Mutational analysis of a minibinder against a Trm112 family protein

The target is a Trm112 family protein from Amycolatopsis.

Target sequence: MTLDRHLLTVLACAIDKHALLYFADDQILYNPRLRRLYRIESGIPMMRADLASPVDEPRHRDLVRRAPAEASATLGESVDAVVSTVD

Starting minibinder sequence: MKKILKALMYELGKESFGMKEDENILDVFFNTLQVIVEKFEKNPEKILEKLDALAKYVRSRKKKASGKKKKIYSYQLEFIKEMKREVKKEMQ

Folding the sequences together gives this model.
Amino acid sequence: MTLDRHLLTVLACAIDKHALLYFADDQILYNPRLRRLYRIESGIPMMRADLASPVDEPRHRDLVRRAPAEASATLGESVDAVVSTVD
Amino acid sequence: MKKILKALMYELGKESFGMKEDENILDVFFNTLQVIVEKFEKNPEKILEKLDALAKYVRSRKKKASGKKKKIYSYQLEFIKEMKREVKKEMQ
């Protein structure tokens, strides 16, 4: 199940209001800047700041490494643009 | 234009208070509206484009919904229509 393409053009992180990495196979939206993820339940992203889950260093590195092949970015951004803003 | 759109968003928040089971649907709508208004505030044509994209998403969800959720999506579509009307007024 994939998120609606129109929704992806207007979604942002509930905390910093910047683009997210969408991993369809994992059913998450990931903020690599703040290391916060949002789960997607039955096609509905859980888009509240208090529902964002922290991500530890190993998982962060894994998601960032996988992003070019597995993710797309919200707000019409490129995955490379979103990933390049992080270490 | 930003002040008018923020006032509409504030009223939307008040009307949505207490709808626990449908909170995620409302949270998505609030998030996307806030992004549209704040990120594109200086580009009303882009605001209209993004409101149209949001409407397409809400319509697709409404088609699959029933009962209370369908009514919520119907309200969201009417709210988008009102926001578009206000944006167009500010463009004149």

All structures and effects on binding described here come from computation, and none has been measured.

The first variant carries the binder mutations E23Q, I36L, A53L and Y57R. Glu23 forms a salt bridge with target Arg48, Ile36 rests on target Val10, Ala53 grazes target His6 and Thr9, and Tyr57 lies against target Asp4 and Leu7. The predicted effect is strongly negative, and no reliable complex emerges. Losing the aromatic cover over Leu7 is one possible cause.

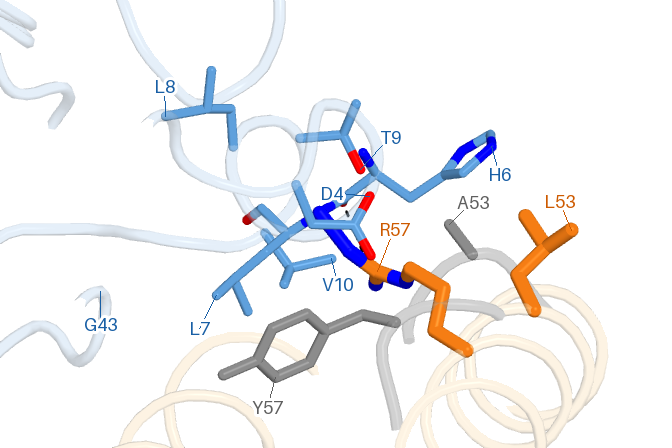
Y57R and A53L near target Asp4, His6, Leu7 and Thr9, with old side chains gray, new ones orange and target residues blue. These views use one predicted model apiece and draw its polar contacts as dashes; only those that persist from model to model count as bonds in the text.

V28L, Q34K, K39R and E45R come next. On the binder's second helix, Val28 contacts target Pro45 and Met47, Gln34 meets target Lys17, and Lys39 hydrogen-bonds to that lysine's backbone and to target His18. Glu45 lies outside the interface. The set is predicted to be neutral. Leu28 additionally reaches target Leu7 and Ile44, but Lys34 leaves Lys17 and binder Asn31 loses its hydrogen bond to the target's Ala12 backbone, so gains and losses may cancel.

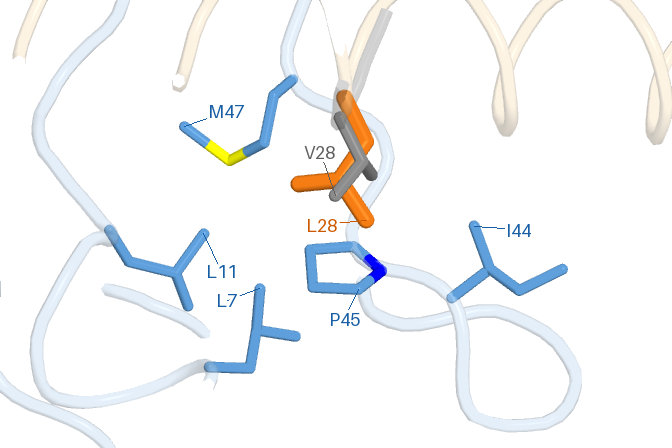
V28L among target Leu7, Leu11, Ile44, Pro45 and Met47.

K39R is then combined with N24P and E38I. Besides the hydrogen bonds of Lys39, this concerns Asn24, which touches target Met46, and Glu38, which has no lasting partner. These mutations are predicted to strengthen binding, and the variant becomes the best design so far. Arg39 bonds to target His18 and forms a salt bridge with target Glu77, although the binder's salt bridges to Arg48 disappear. Pro24 keeps the Met46 contact and may steady the start of its helix. The contributions cannot be separated.

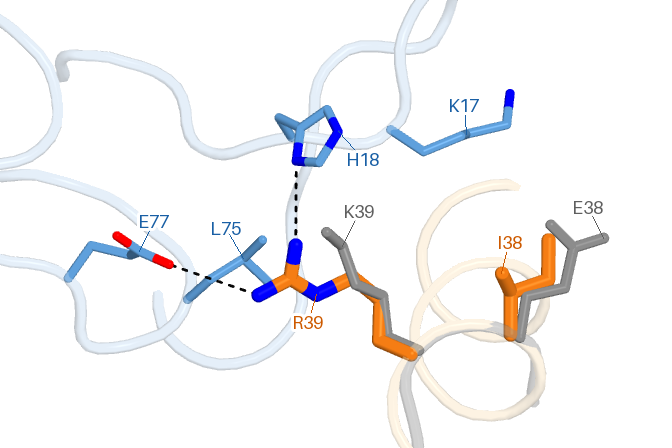
K39R and E38I beside target Lys17, His18, Leu75 and Glu77.

The following variant replaces that arginine with R39Y and adds V35I, K50Q and K69I. Val35 sits against target Ala12, Lys50 against target Val10, and Lys69 only brushes target Ile44. Predicted binding weakens sharply, leaving the binder without a dependable placement. Tyrosine cannot supply a positive charge for Glu77, and isoleucine may crowd Ala12.

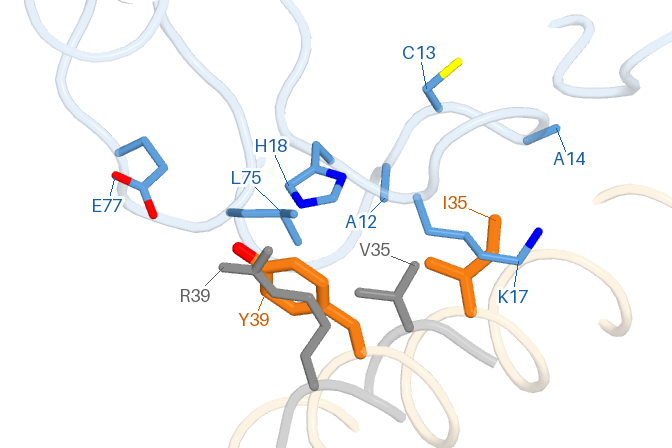
R39Y and V35I near target Ala12, Lys17, His18 and Glu77.

R39V accompanies I25E, L54W and Y57E. Arg39 engages target His18 and Glu77, Ile25 contacts target Ile44, Leu54 skims target Val10, and Tyr57 covers target Asp4 and Leu7. The combination is predicted to be highly deleterious, and the modelled complex is too uncertain to read. Plausibly, the glutamates suit their nonpolar neighbours poorly, and valine offers nothing to the polar partners of Arg39.

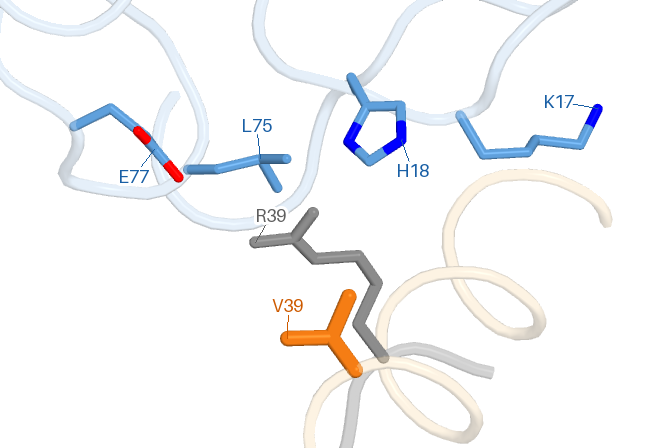
R39V, overlaid on the earlier design's pose, with target Lys17, His18, Leu75 and Glu77.

D27L, A53S and L54I alter an aspartate that lies along target Arg48 and two third-helix residues that lightly touch target His6, Thr9 and Val10. Here the predicted effect is very negative, with no trustworthy binding mode. Removing an acid beside Arg48 could matter, as could a β-branched residue within the helix, but the contacts do not settle the question.

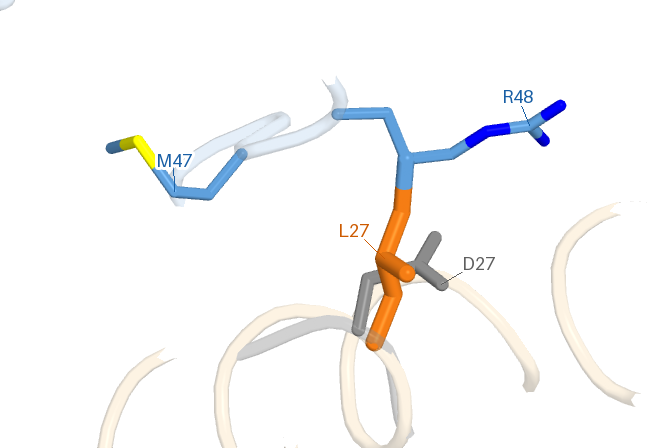
D27L next to target Met47 and Arg48.

Another variant brings together P24A, V35I, A53V and Y57P. The original residues meet the target at Met46 (from Pro24), Ala12 (from Val35), His6 and Thr9 (faintly, from Ala53), and Asp4 and Leu7 (from Tyr57). It is predicted to weaken binding greatly and yields no credible complex. Proline at position 57 is a likely contributor, since it removes the ring and tends to break a helix.

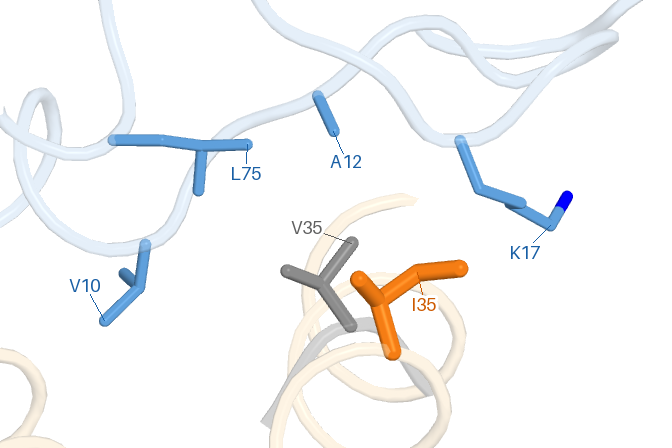
V35I, superimposed on the earlier design's pose, near target Val10, Ala12, Lys17 and Leu75.

V35I is also tested with I36L, S60N and R61K. Val35 and Ile36 contact target Ala12 and Val10, respectively, while Ser60 grazes target Asp4 and Arg61 leans on target Ile44. The predicted effect is negative. Ile35 reaches both Ala12 and target Lys17, and Asn60 hydrogen-bonds to Asp4, but Leu36 and Lys61 fall out of contact and binder Thr32 parts from target Leu11. The lost nonpolar packing probably outweighs the gains.

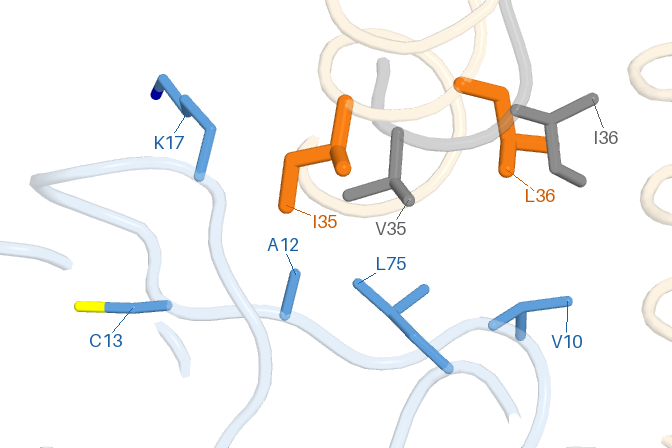
V35I and I36L beside target Val10, Ala12 and Lys17.

In the variant with K3R, L26N, Q34E and V35T, the first two positions are away from the target, Gln34 just reaches target Lys17, and Val35 faces target Ala12. Predicted binding is essentially unchanged. Glu34 forms a salt bridge with Lys17, while binder Arg61 leaves target Ile44. Thr35 preserves the Ala12 contact, presumably because it closely matches valine in shape.

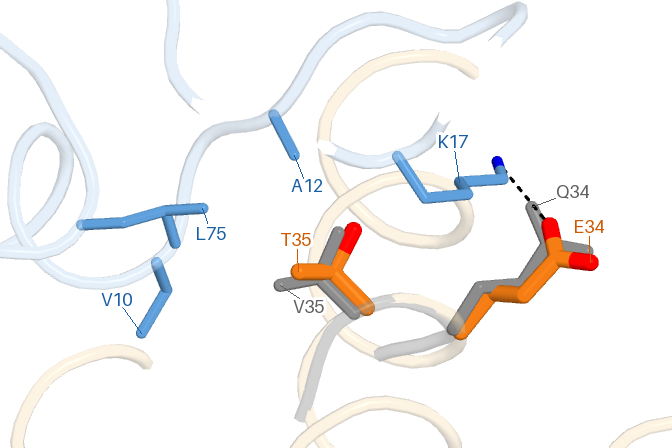
V35T and Q34E near target Ala12 and Lys17.

I25R, Q34S, I36F and K69F replace the isoleucines that rest on target Ile44 and Val10, along with residues that brush target Lys17 and Ile44. They are predicted to be severely deleterious, and the binder's position becomes uncertain. As with the earlier glutamate, a charge at position 25 may be a poor partner for Ile44, and phenylalanine may be too bulky beside Val10.

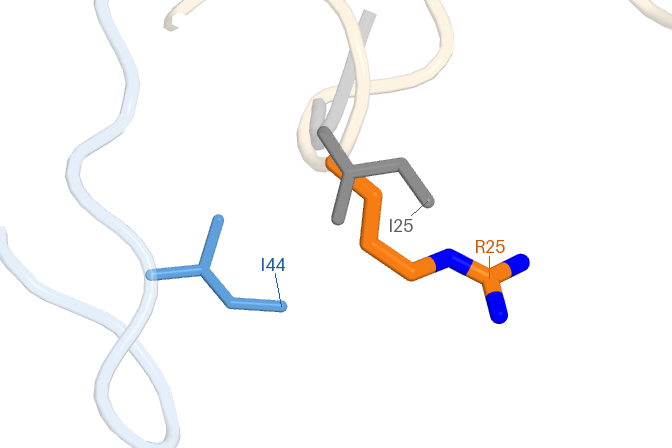
I25R beside target Ile44.

Of M9I, A53S and R59K, only the second affects a residue touching the target, at the edge of its His6 and Thr9. The variant is predicted to be neutral. Ser53 makes the same slight contacts as alanine. This tolerance suggests that D27L or L54I, more than the serine, lay behind the earlier loss involving A53S.

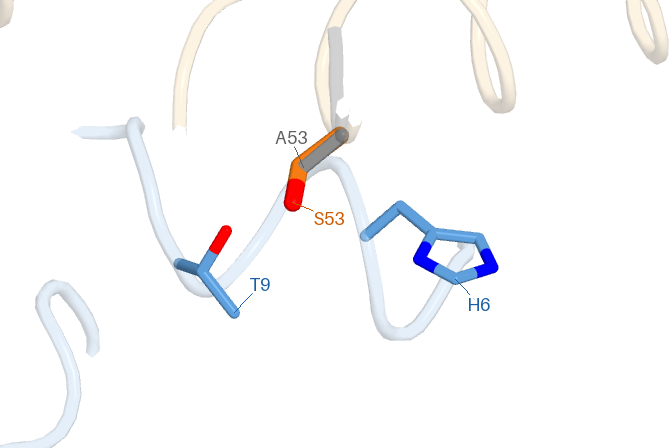
A53S near target His6 and Thr9.

I25W, V28M, N31L and T32V remodel the second helix. Ile25 contacts target Ile44, Val28 target Pro45 and Met47, and Thr32 target Val10 and Leu11, while Asn31 touches Met47 and bonds to the target's Ala12 backbone. No appreciable change in binding is predicted. The binder shifts, with Trp25 spanning target Leu7 and Ile44, Met28 lying along target Met46 to Arg48, and Leu31 meeting Arg48. Val32 retains only Val10, and binder Arg39 loses its salt bridge. The new nonpolar contacts seem to compensate without adding anything.

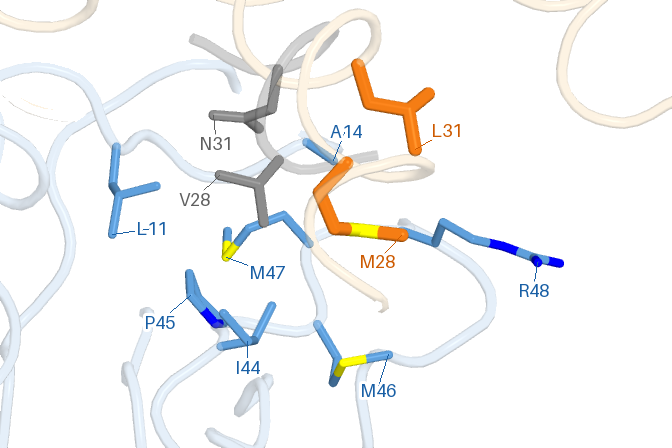
V28M and N31L near target Pro45, Met46, Met47 and Arg48.

N31I, A53N and Y57K change the asparagine bonded to the target's Ala12 backbone, the alanine near target His6 and Thr9, and the tyrosine over target Asp4 and Leu7. The predicted effect is strongly negative, and no convincing complex forms. Because position 31 accommodated leucine in the shifted pose, its hydrogen bond is unlikely to be the whole explanation. Suspicion again falls on the loss of Tyr57.

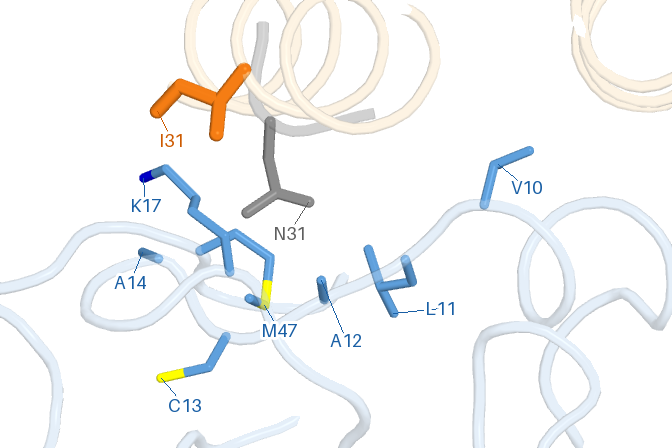
N31I, placed on the earlier design's pose, with target Ala12, Ala14, Lys17 and Met47.

F17A, Q34E, I38E and K70R involve Gln34, at the fringe of target Lys17, and three binder residues without persistent target contacts. Together they are predicted to leave binding about where it was. Glu34 again pairs with Lys17, and binder Ser60 bonds to target Asp4. The salt bridge may be worth little because exposed charges are already well solvated.

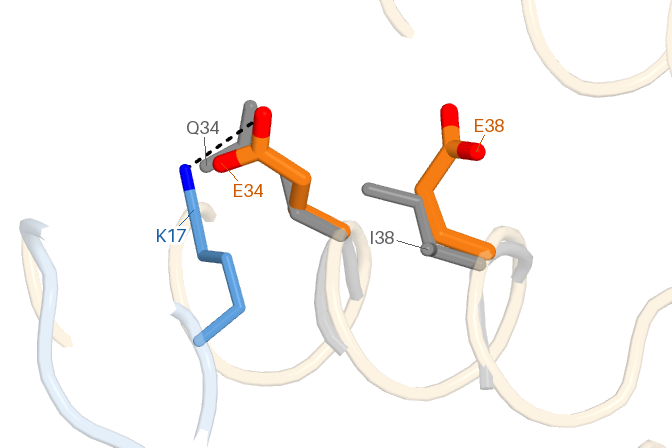
Q34E and I38E near target Lys17.

The next mutations are D22L, D27A, N31D and S60L. Asp22 grazes target Arg48 and Asp27 lies against it, Asn31 meets target Ala12 and Met47, and Ser60 is close to target Asp4. A large weakening of binding is predicted. Asp31 forms a salt bridge with target Lys17 but lacks the Ala12 backbone bond, probably because a carboxylate cannot donate as an amide does. Two acids near Arg48 are also gone, which a restored salt bridge from binder Glu23 may not offset.

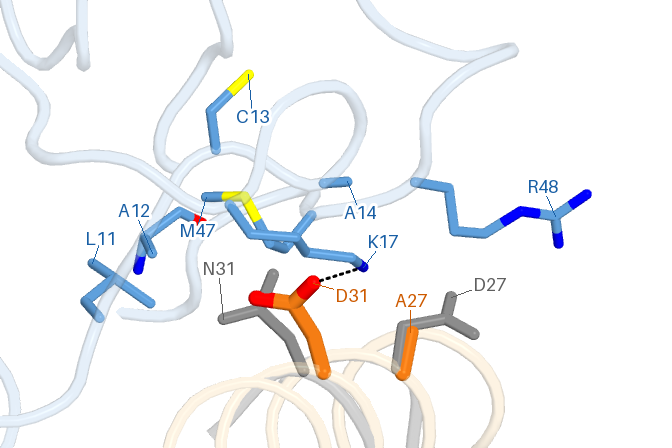
N31D and D27A with target Ala12, Lys17, Met47 and Arg48.

V28L and V35T return alongside I4R and K69R. The valines contact target Pro45 and Met47 and target Ala12, respectively, whereas Ile4 is outside the interface and Lys69 skims target Ile44. The variant is predicted to be beneficial and is now the best design so far. Leu28 extends to target Leu7, Thr35 stays on Ala12, and binder Pro24 and Ile38 gain contacts with target Ile44 and Lys17. Fuller nonpolar packing is a plausible reason, although both valine mutations appeared earlier in neutral variants.

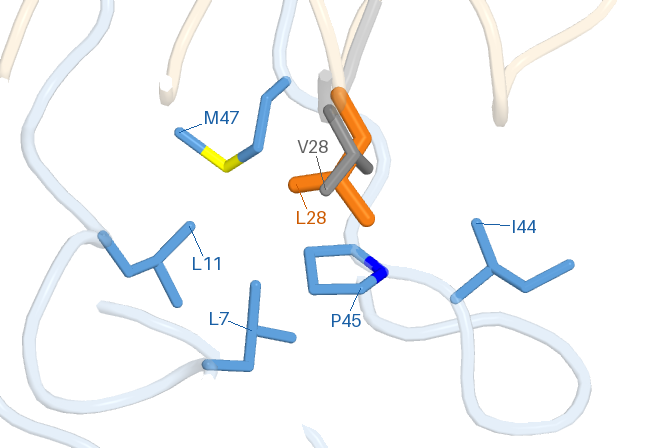
V28L with target Leu7, Leu11, Ile44, Pro45 and Met47.

On this background, P24N and L28V restore starting residues, joined by T32I and A53S. Pro24 touches target Ile44 and Met46, Leu28 target Leu7, Pro45 and Met47, and Thr32 target Val10 and Leu11, with Ala53 at the margin. This is predicted to weaken binding. Ile32 keeps the threonine's partners, but Asn24 loses Ile44, Val28 makes only marginal contacts, and binder Asn31 no longer bonds to target Ala12. The reversions probably leave the hydrophobic surface underfilled.

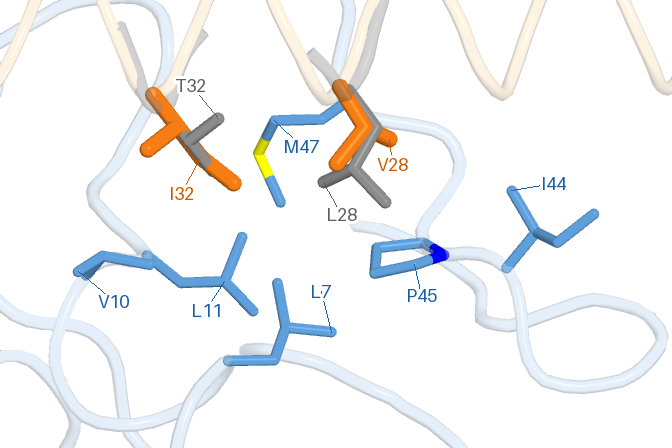
L28V and T32I near target Leu7, Val10, Leu11, Pro45 and Met47.

L28E, T32V, R39Y and K56V follow. Leu28 and Thr32 cover the nonpolar surface just described, Arg39 engages target His18, Leu75 and Glu77, and Lys56 lies against target His6. The predicted effect is markedly negative. Glu28 retains only target Pro45, Val32 only target Val10, and Val56 loses His6. Tyr39 still bonds to His18 but has no salt bridge. Placing a charge among hydrophobic side chains at position 28 is likely to be especially costly.

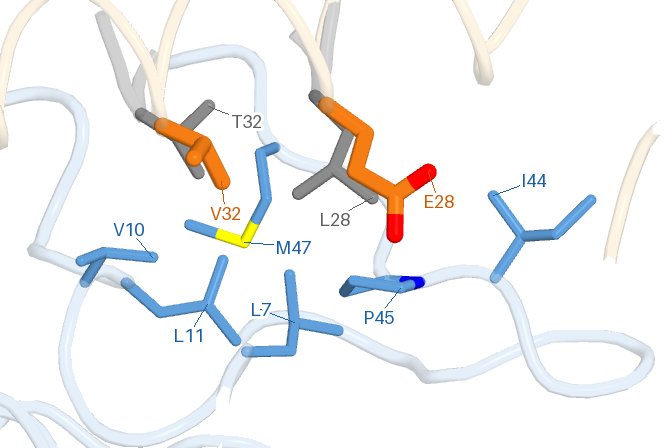
L28E and T32V beside target Leu7, Val10, Leu11, Pro45 and Met47.

T32I is also combined with F40Y, E49R and E90A. Thr32 contacts target Val10 and Leu11, and the other three have no regular target partner. The predicted effect is positive, and all four mutations are kept. Ile32 rests on Val10, Tyr40 brushes target Leu75, and binder Asn31 and Arg39 gain hydrogen bonds to target Lys17. Yet Leu28 leaves target Leu7, Ile36 leaves Val10, and the bridge to target Glu77 opens, so the contacts do not clearly explain the improvement.

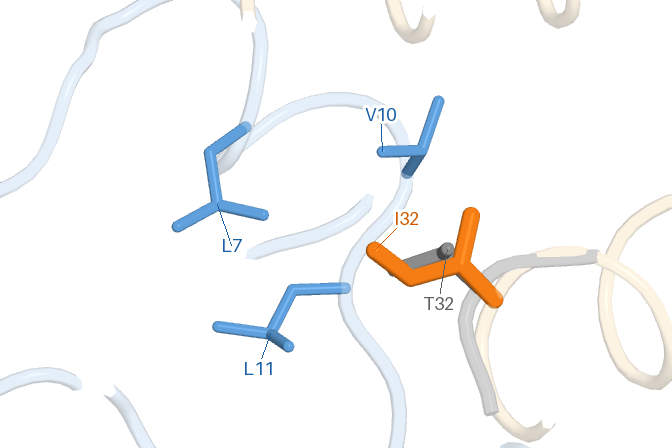
T32I with target Leu7, Val10 and Leu11.

This variant is the best overall and is predicted to bind far more strongly than the starting design, with a confidently modelled interface. It carries I4R, N24P, V28L, T32I, V35T, E38I, K39R, F40Y, E49R, K69R and E90A.

Final sequence: MKKRLKALMYELGKESFGMKEDEPILDLFFNILQTIVIRYEKNPEKILRKLDALAKYVRSRKKKASGKRKKIYSYQLEFIKEMKREVKKAMQ

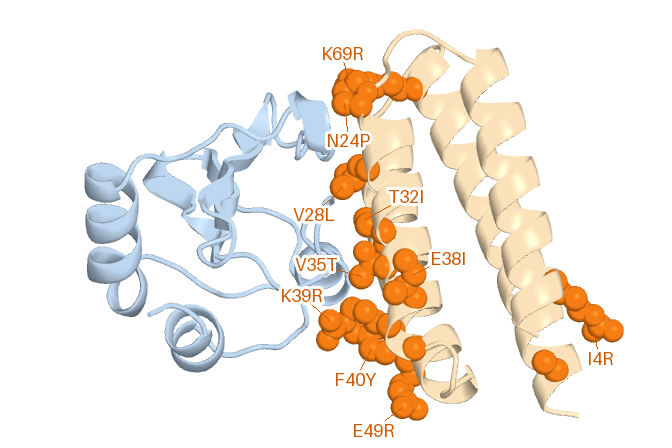
The final complex, with the target pale blue, the binder pale orange and side chains that differ from the start as orange spheres.

The predictions favor a binder whose second helix covers the target's hydrophobic surface, with Pro24 and Ile25 at target Ile44, Leu28 at target Pro45 and Met47, Ile32 at target Val10, and a compact threonine or valine at position 35 against target Ala12. Polar residues flank this core: acids at positions 22 and 27 for target Arg48, the Asn31 amide for target Ala12 and Lys17, and Arg39 for the target's Lys17 backbone and His18. On the third helix, they favor keeping Tyr57 over target Asp4 and Leu7, a small residue at position 53, and the long side chains of Lys50, Lys56 and Arg61 against target Val10, His6 and Ile44.

They disfavor charges at positions 25 and 28, isoleucine at 35, tyrosine or valine at 39, and replacement of Asp27, Ile36 or Tyr57, while a salt bridge from position 34 brings no evident gain. Since no mutation is tested alone, these preferences remain inferences from combinations.